Binder design against 3-dehydroquinate dehydratase

The starting design is an 85-residue minibinder that lays two strands along strands of its target, a sequence from 3-dehydroquinate dehydratase of Pentapetalae.

Target sequence: MAFQKNLLVCAPISCGSVEETLASMEKAKAEGADLVELRLDSMSFSHISQLHYLITQRSLPTILSLRYGGLKVGGI

Starting design: QRFYRYSEDVLPGFRDEEKKIIYELEDEDGIEEVPLSPEERAEALEEMVEKLAEKLGDSPESVRAFLSLLRSQDVLFLVLLRRKN

Binder Tyr4 and Tyr6 form backbone hydrogen bonds with target Cys10 and Leu8, while binder Leu76, Leu78 and Leu80 pair with the target stretch from Thr62 to Tyr68. Binder Leu56 and Phe66 rest against a largely hydrophobic patch around target Ile48 and Leu51.

Every structure and every effect on binding here is a computed prediction, not a measurement. Each step alters the current lead, initially the starting design, and is compared with it.

Step 1. Q: Should F3A with E47R be avoided? A: Not necessarily; predicted binding is about the same, and the current lead stays. Binder Phe3 lies against target Val9 and Ala11, whereas alanine only grazes that strand. In the binder's second helix, Arg47 packs against and hydrogen-bonds to target Tyr68, as glutamate does.

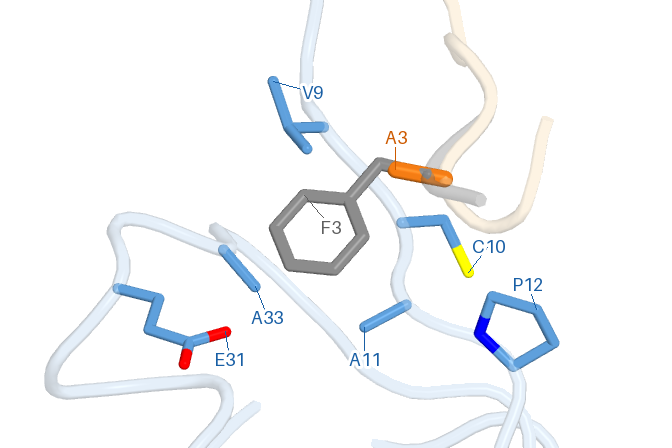
F3A near target Val9, Ala11 and Pro12, with the old side chain gray, the new one orange and target residues blue. Each close-up shows one of several predicted models, with close polar atoms joined by dashes; only those that persist from model to model count as bonds in the text.

Step 2. Q: Is the A44I variant expected to keep, gain or lose binding? A: It is likely to gain, and becomes the current lead. Binder Ala44, in the second helix, hardly reaches target Tyr68 and Leu71. Isoleucine packs against Tyr68, probably burying more of the ring. Binder Met48 also gains contact with target Arg67, and binder Arg82 a backbone hydrogen bond with target Leu71, though binder Val34 leaves target Val73.

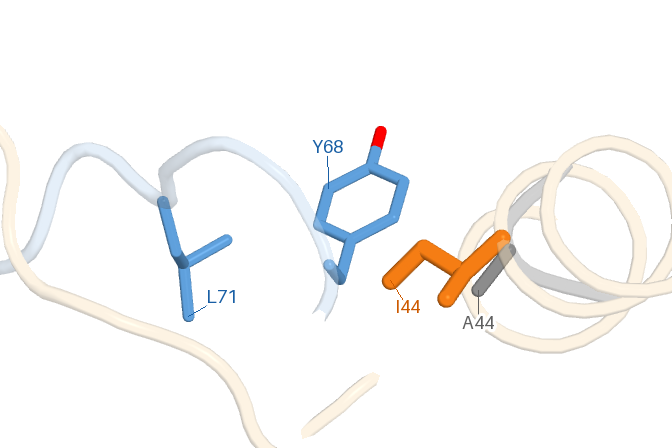
A44I beside target Tyr68 and Leu71.

Step 3. Q: If E47K and K84Q were made, would binding suffer? A: No, it is predicted to hold steady, so the current lead stays. Binder Lys47 still leans on target Tyr68 but lacks glutamate's hydrogen bond. In the binder's tail, Gln84 touches target Gly70 in place of lysine's backbone bond to target Leu71. Neither bond appears essential.

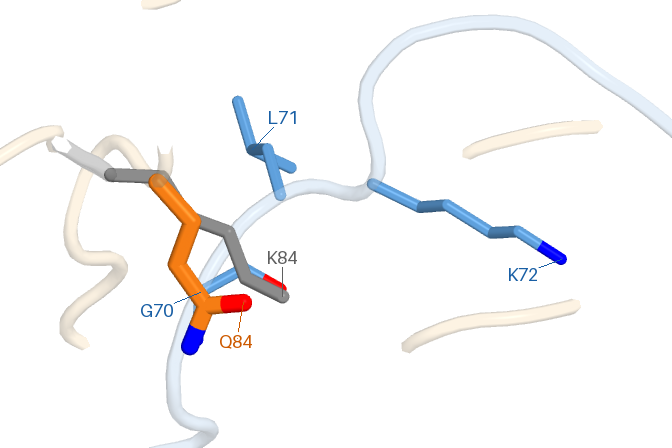
K84Q beside target Gly70, Leu71 and Lys72.

Step 4. Q: Suppose I44M were introduced. What would happen to binding? A: It is predicted to weaken, and Ile44 stays. Methionine also packs against target Tyr68, but binder Arg82 loses its backbone bond to target Leu71. A stiffer, branched side chain may support this corner better than a flexible one.

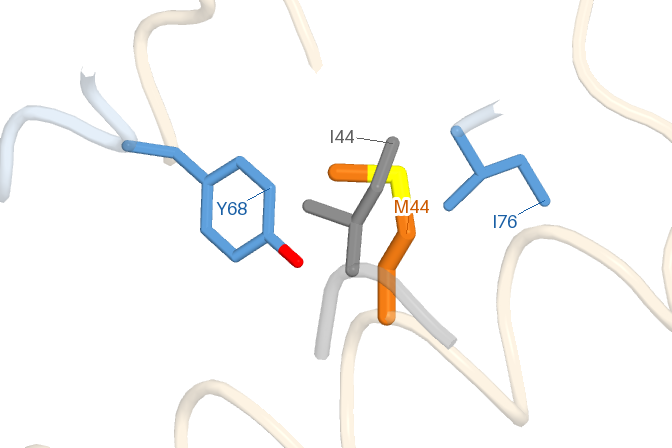
I44M with target Tyr68 and Ile76.

Step 5. Q: True or false: D58E with R83N makes a weaker binder. A: True, as modelled, so both are dropped. Binder loop residue 58 packs against target Ile48 and bonds to its backbone as either acid. The shorter Asn83 largely gives up arginine's contact with target Val73, and the bond from binder Arg82 to target Leu71 disappears. The tail may be loosening, though neither change is isolated.

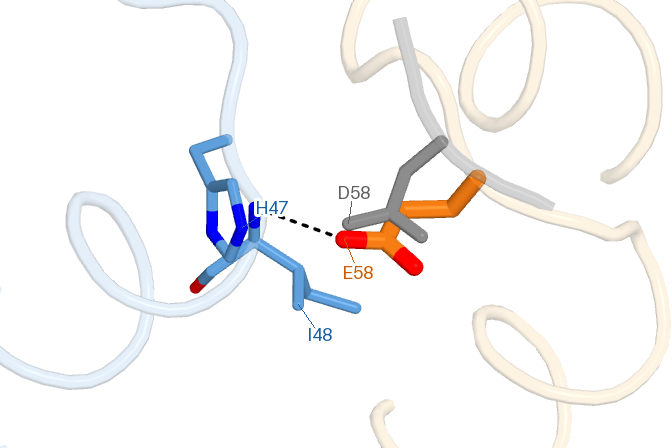
D58E beside target His47 and Ile48.

Step 6. Q: Should Y4H with L36F be avoided? A: Yes, computed binding drops, and the current lead stays. In the binder's first strand, His4 keeps the backbone bond to target Cys10 but no longer packs against it, and hydrogen-bonds to target Arg39 instead of Glu37. Binder residue 36 has no stable target contact either way. Binder Ile44 also shifts from target Tyr68 to Leu71, so the cost may be spread out.

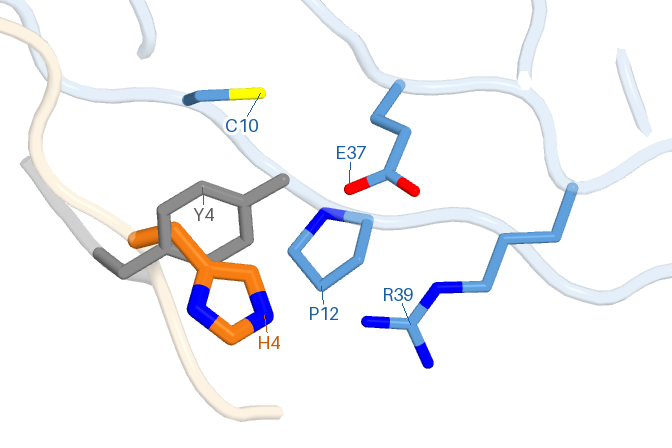
Y4H among target Cys10, Pro12, Glu37 and Arg39.

Step 7. Q: Is K55R with L78I expected to keep, gain or lose binding? A: It is likely to lose, and is set aside. Binder Arg55 adds a bond to the backbone of target Met43 but gives up lysine's packing on target Asp41 and Leu66. Binder Ile78 keeps the strand pairing and contact with target Ile63, yet loses target Ser65. The extra bond may not repay the lost packing.

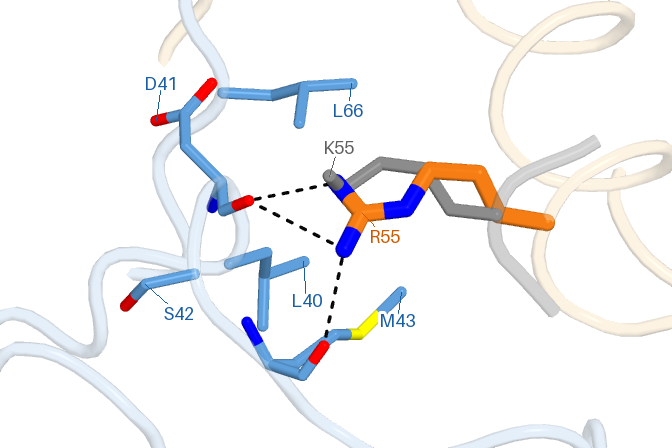
K55R near target Asp41, Met43 and Leu66.

Step 8. Q: If Q1M and R5Q were made, would binding suffer? A: Yes, it is predicted to, so neither is kept. At the binder's tip, Gln1 just brushes target Glu31, while methionine packs against target Ala11. Binder residue 5 touches target Leu7 in both versions. These contacts do not explain the decline.

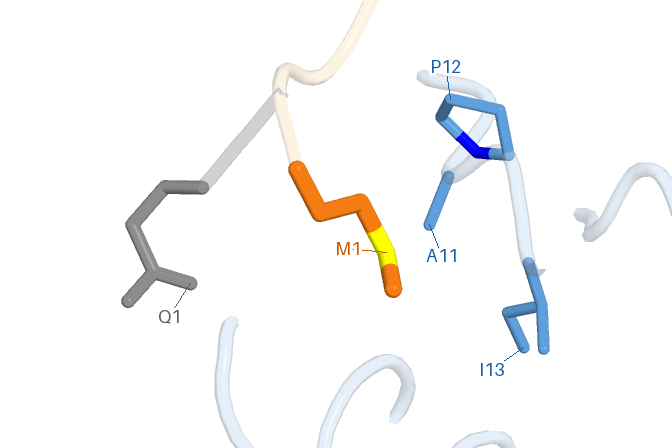
Q1M near target Ala11, Pro12 and Ile13, with the old binder laid onto the new pose.

Step 9. Q: Suppose E47R and L80K were introduced. What would happen? A: Binding is predicted to improve, making this the current lead. Binder Arg47 packs against target Tyr68 without glutamate's hydrogen bond. In the binder's third strand, Lys80 preserves leucine's backbone bonds and contact with target Arg67, adding packing on target Ser65 and a salt bridge to target Glu37. That charge pairing plausibly helps despite the nearby positive target Arg39, but Lys80 is never tested alone.

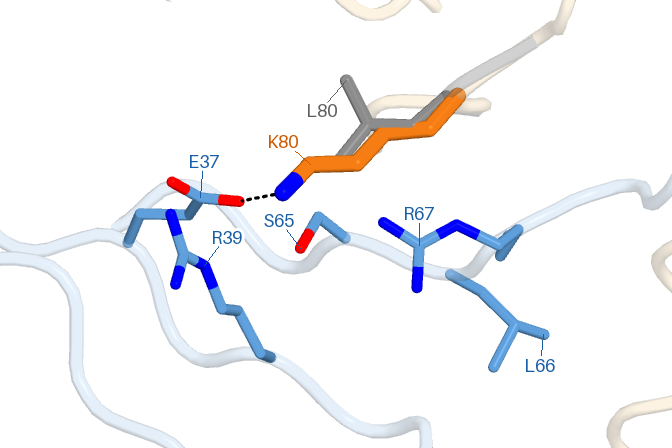
L80K among target Glu37, Arg39, Ser65 and Arg67.

Step 10. Q: True or false: S7W with V79M makes a weaker binder. A: False; computed binding barely shifts, and the current lead stays. Binder Ser7 only skims the target, while tryptophan bonds to the backbone of target Leu8 and packs against target Cys10 and Ile63. Binder Phe3 meanwhile loses contacts, suggesting that the strand rearranges with no net gain. Binder Met79 touches target Tyr68, as valine does.

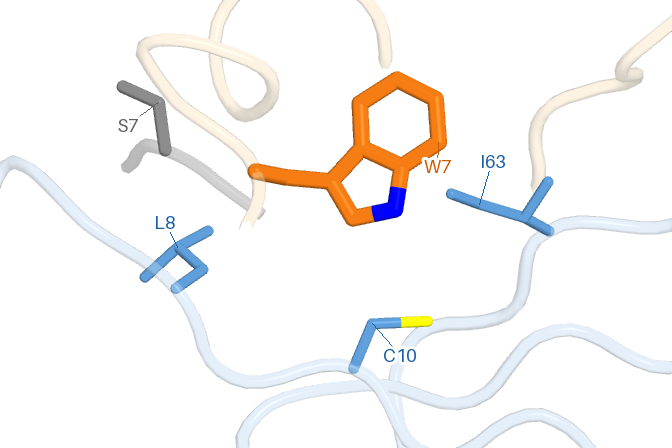
S7W near target Leu8, Cys10 and Ile63, with the old binder laid onto the new pose.

Step 11. Q: Should Y6L with E8Y be avoided? A: Not necessarily; the pair is predicted to be neutral, and the current lead stays. Binder Leu6 retains the backbone bond to target Leu8 and packing on target Cys10, trading target Ile63 for Leu35. Binder Tyr8 loses glutamate's hold on target Asn6, so this edge seems forgiving.

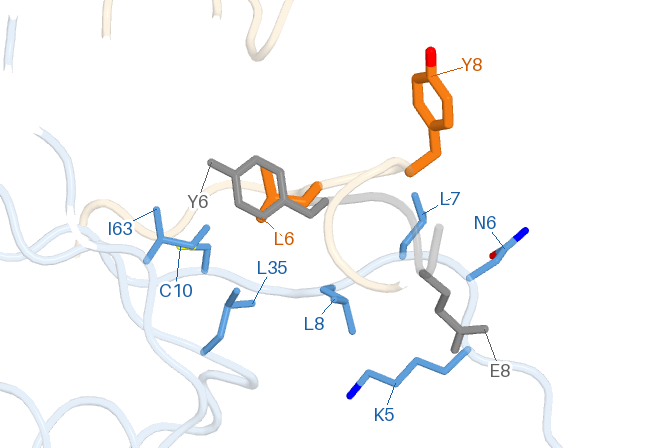
Y6L and E8Y near target Asn6, Leu8, Cys10, Leu35 and Ile63.

Step 12. Q: Is R2I with L81G expected to keep, gain or lose binding? A: It is likely to lose, and is discarded. Binder residue 2 scarcely meets target Pro12 in either form. Binder Gly81 gives up leucine's packing on target Tyr68, and glycine's flexibility may also unsettle the strand. Binder Tyr4 loses target Glu37 too, bonding to Arg39 instead.

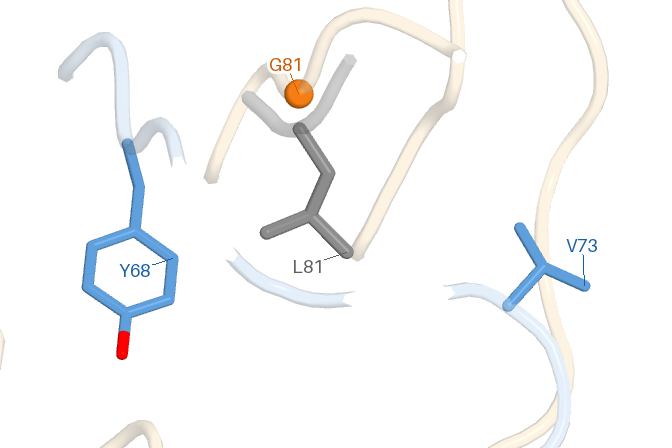
L81G near target Tyr68 and Val73.

Step 13. Q: If L70A and V79Y were made, would binding suffer? A: Yes, according to the prediction, so the current lead stays. In the binder's third helix, Ala70 loses leucine's faint contact with target Leu64. Binder Tyr79 abandons valine's packing on target Tyr68 and only grazes target Leu66. The ring may fit poorly, or alanine may weaken the binder's own packing.

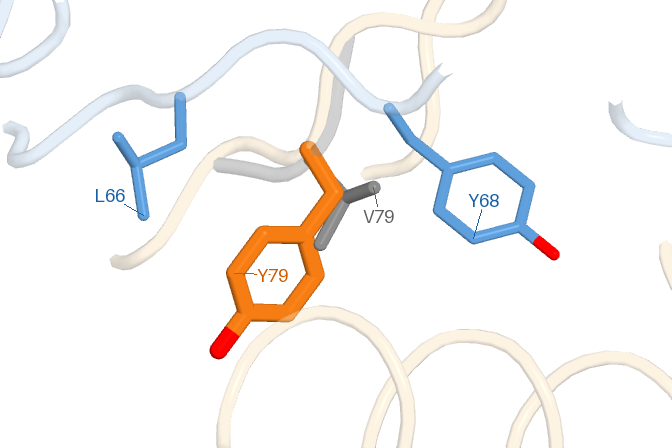
V79Y near target Leu66 and Tyr68.

Step 14. Q: Suppose I44V and R47Y were introduced. What would happen? A: Modelled binding weakens, and both are dropped. Both binder positions still touch target Tyr68, and Tyr47 bonds to the backbone of target Arg67. However, binder Lys51 loses its bond to that backbone, and binder Met48 leaves both target residues. The helix seems to sit less snugly.

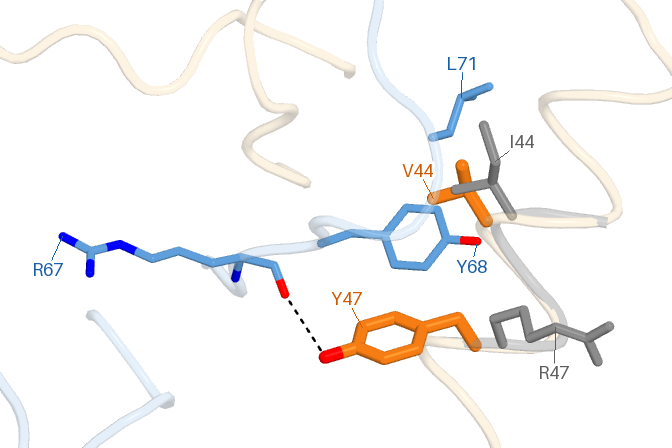
R47Y and I44V near target Arg67, Tyr68 and Leu71.

Step 15. Q: True or false: D74N with L78Q makes a weaker binder. A: True, by prediction, so the current lead stays. Binder Asn74 loses aspartate's packing on target Pro61 and backbone bond to target Thr62. Binder Gln78 keeps leucine's contacts but places a polar amide beside hydrophobic target Ile63. Either could be costly.

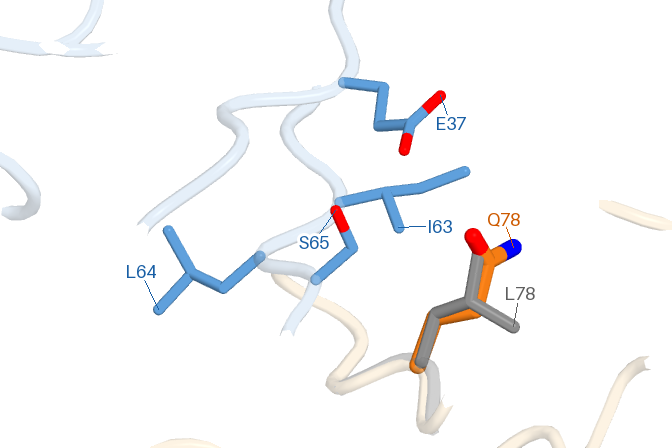
L78Q near target Glu37, Ile63, Leu64 and Ser65.

Step 16. Q: Should L81I with K84L be avoided? A: No, the pair boosts predicted binding and becomes the current lead. Binder Ile81 adds target Leu71 to leucine's contact with target Tyr68. Binder Leu84 packs against target Gly70 and Leu71 as lysine does, and adds a backbone bond to Leu71. Binder Arg82 also gains target Gly70. Together, the changes seem to give this loop a closer, more hydrophobic partner.

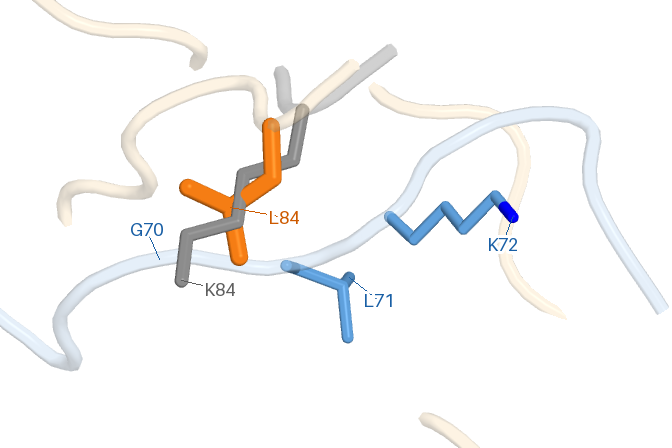
K84L beside target Gly70, Leu71 and Lys72.

Step 17. Q: Is I22V with L78M expected to keep, gain or lose binding? A: It is likely to keep it, and the current lead stays. Binder residue 22 makes no lasting target contact in either form. Binder Met78 reproduces leucine's backbone bonds and packing on target Ile63 and Ser65, consistent with their similar size and hydrophobicity.

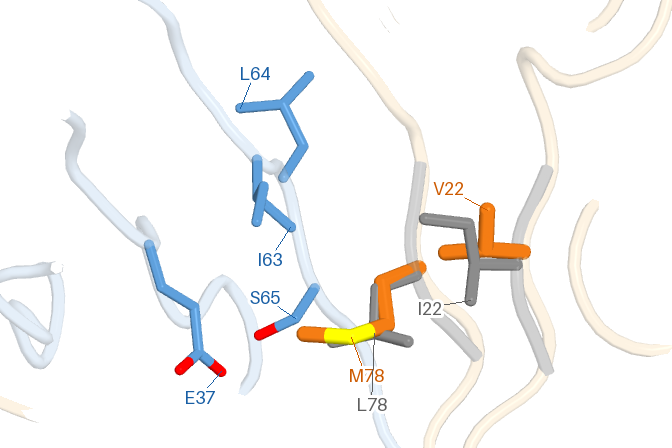
L78M and I22V, with target Glu37, Ile63, Leu64 and Ser65.

The best design comes from step 16 and carries A44I, E47R, L80K, L81I and K84L. Its interface is confidently modelled, and it is predicted to bind far better than the start.

Final design: QRFYRYSEDVLPGFRDEEKKIIYELEDEDGIEEVPLSPEERAEILERMVEKLAEKLGDSPESVRAFLSLLRSQDVLFLVKIRRLN

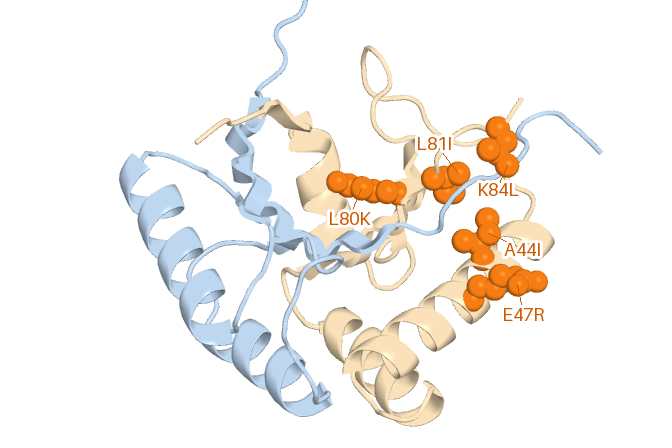
The final complex, with the target pale blue, the binder pale orange and side chains that differ from the start as orange spheres.

The predictions favor a binder that preserves backbone pairing through its positions 4, 6, 74, 76, 78 and 80. Binder Leu56, Phe66, Val75 and Phe77 cover the hydrophobic surface around target Ile48, Ile55 and Leu64 in both the starting and final designs, though none is varied. Around target Tyr68 and Leu71, the clearest preference is isoleucine at binder position 44, over alanine or methionine. Binder Ile81 and Leu84 are favored as a pair, as are Arg47 and Lys80, the latter reaching target Glu37. Binder position 78 appears to accept leucine or methionine, and position 6 tyrosine or leucine.

The predictions argue against Met44. With less certainty, since each comes with a second change, they also disfavor His4, Arg55, Asn74, Ile78, Gln78, Tyr79, Gly81, Asn83 and the Val44 and Tyr47 pair in the binder.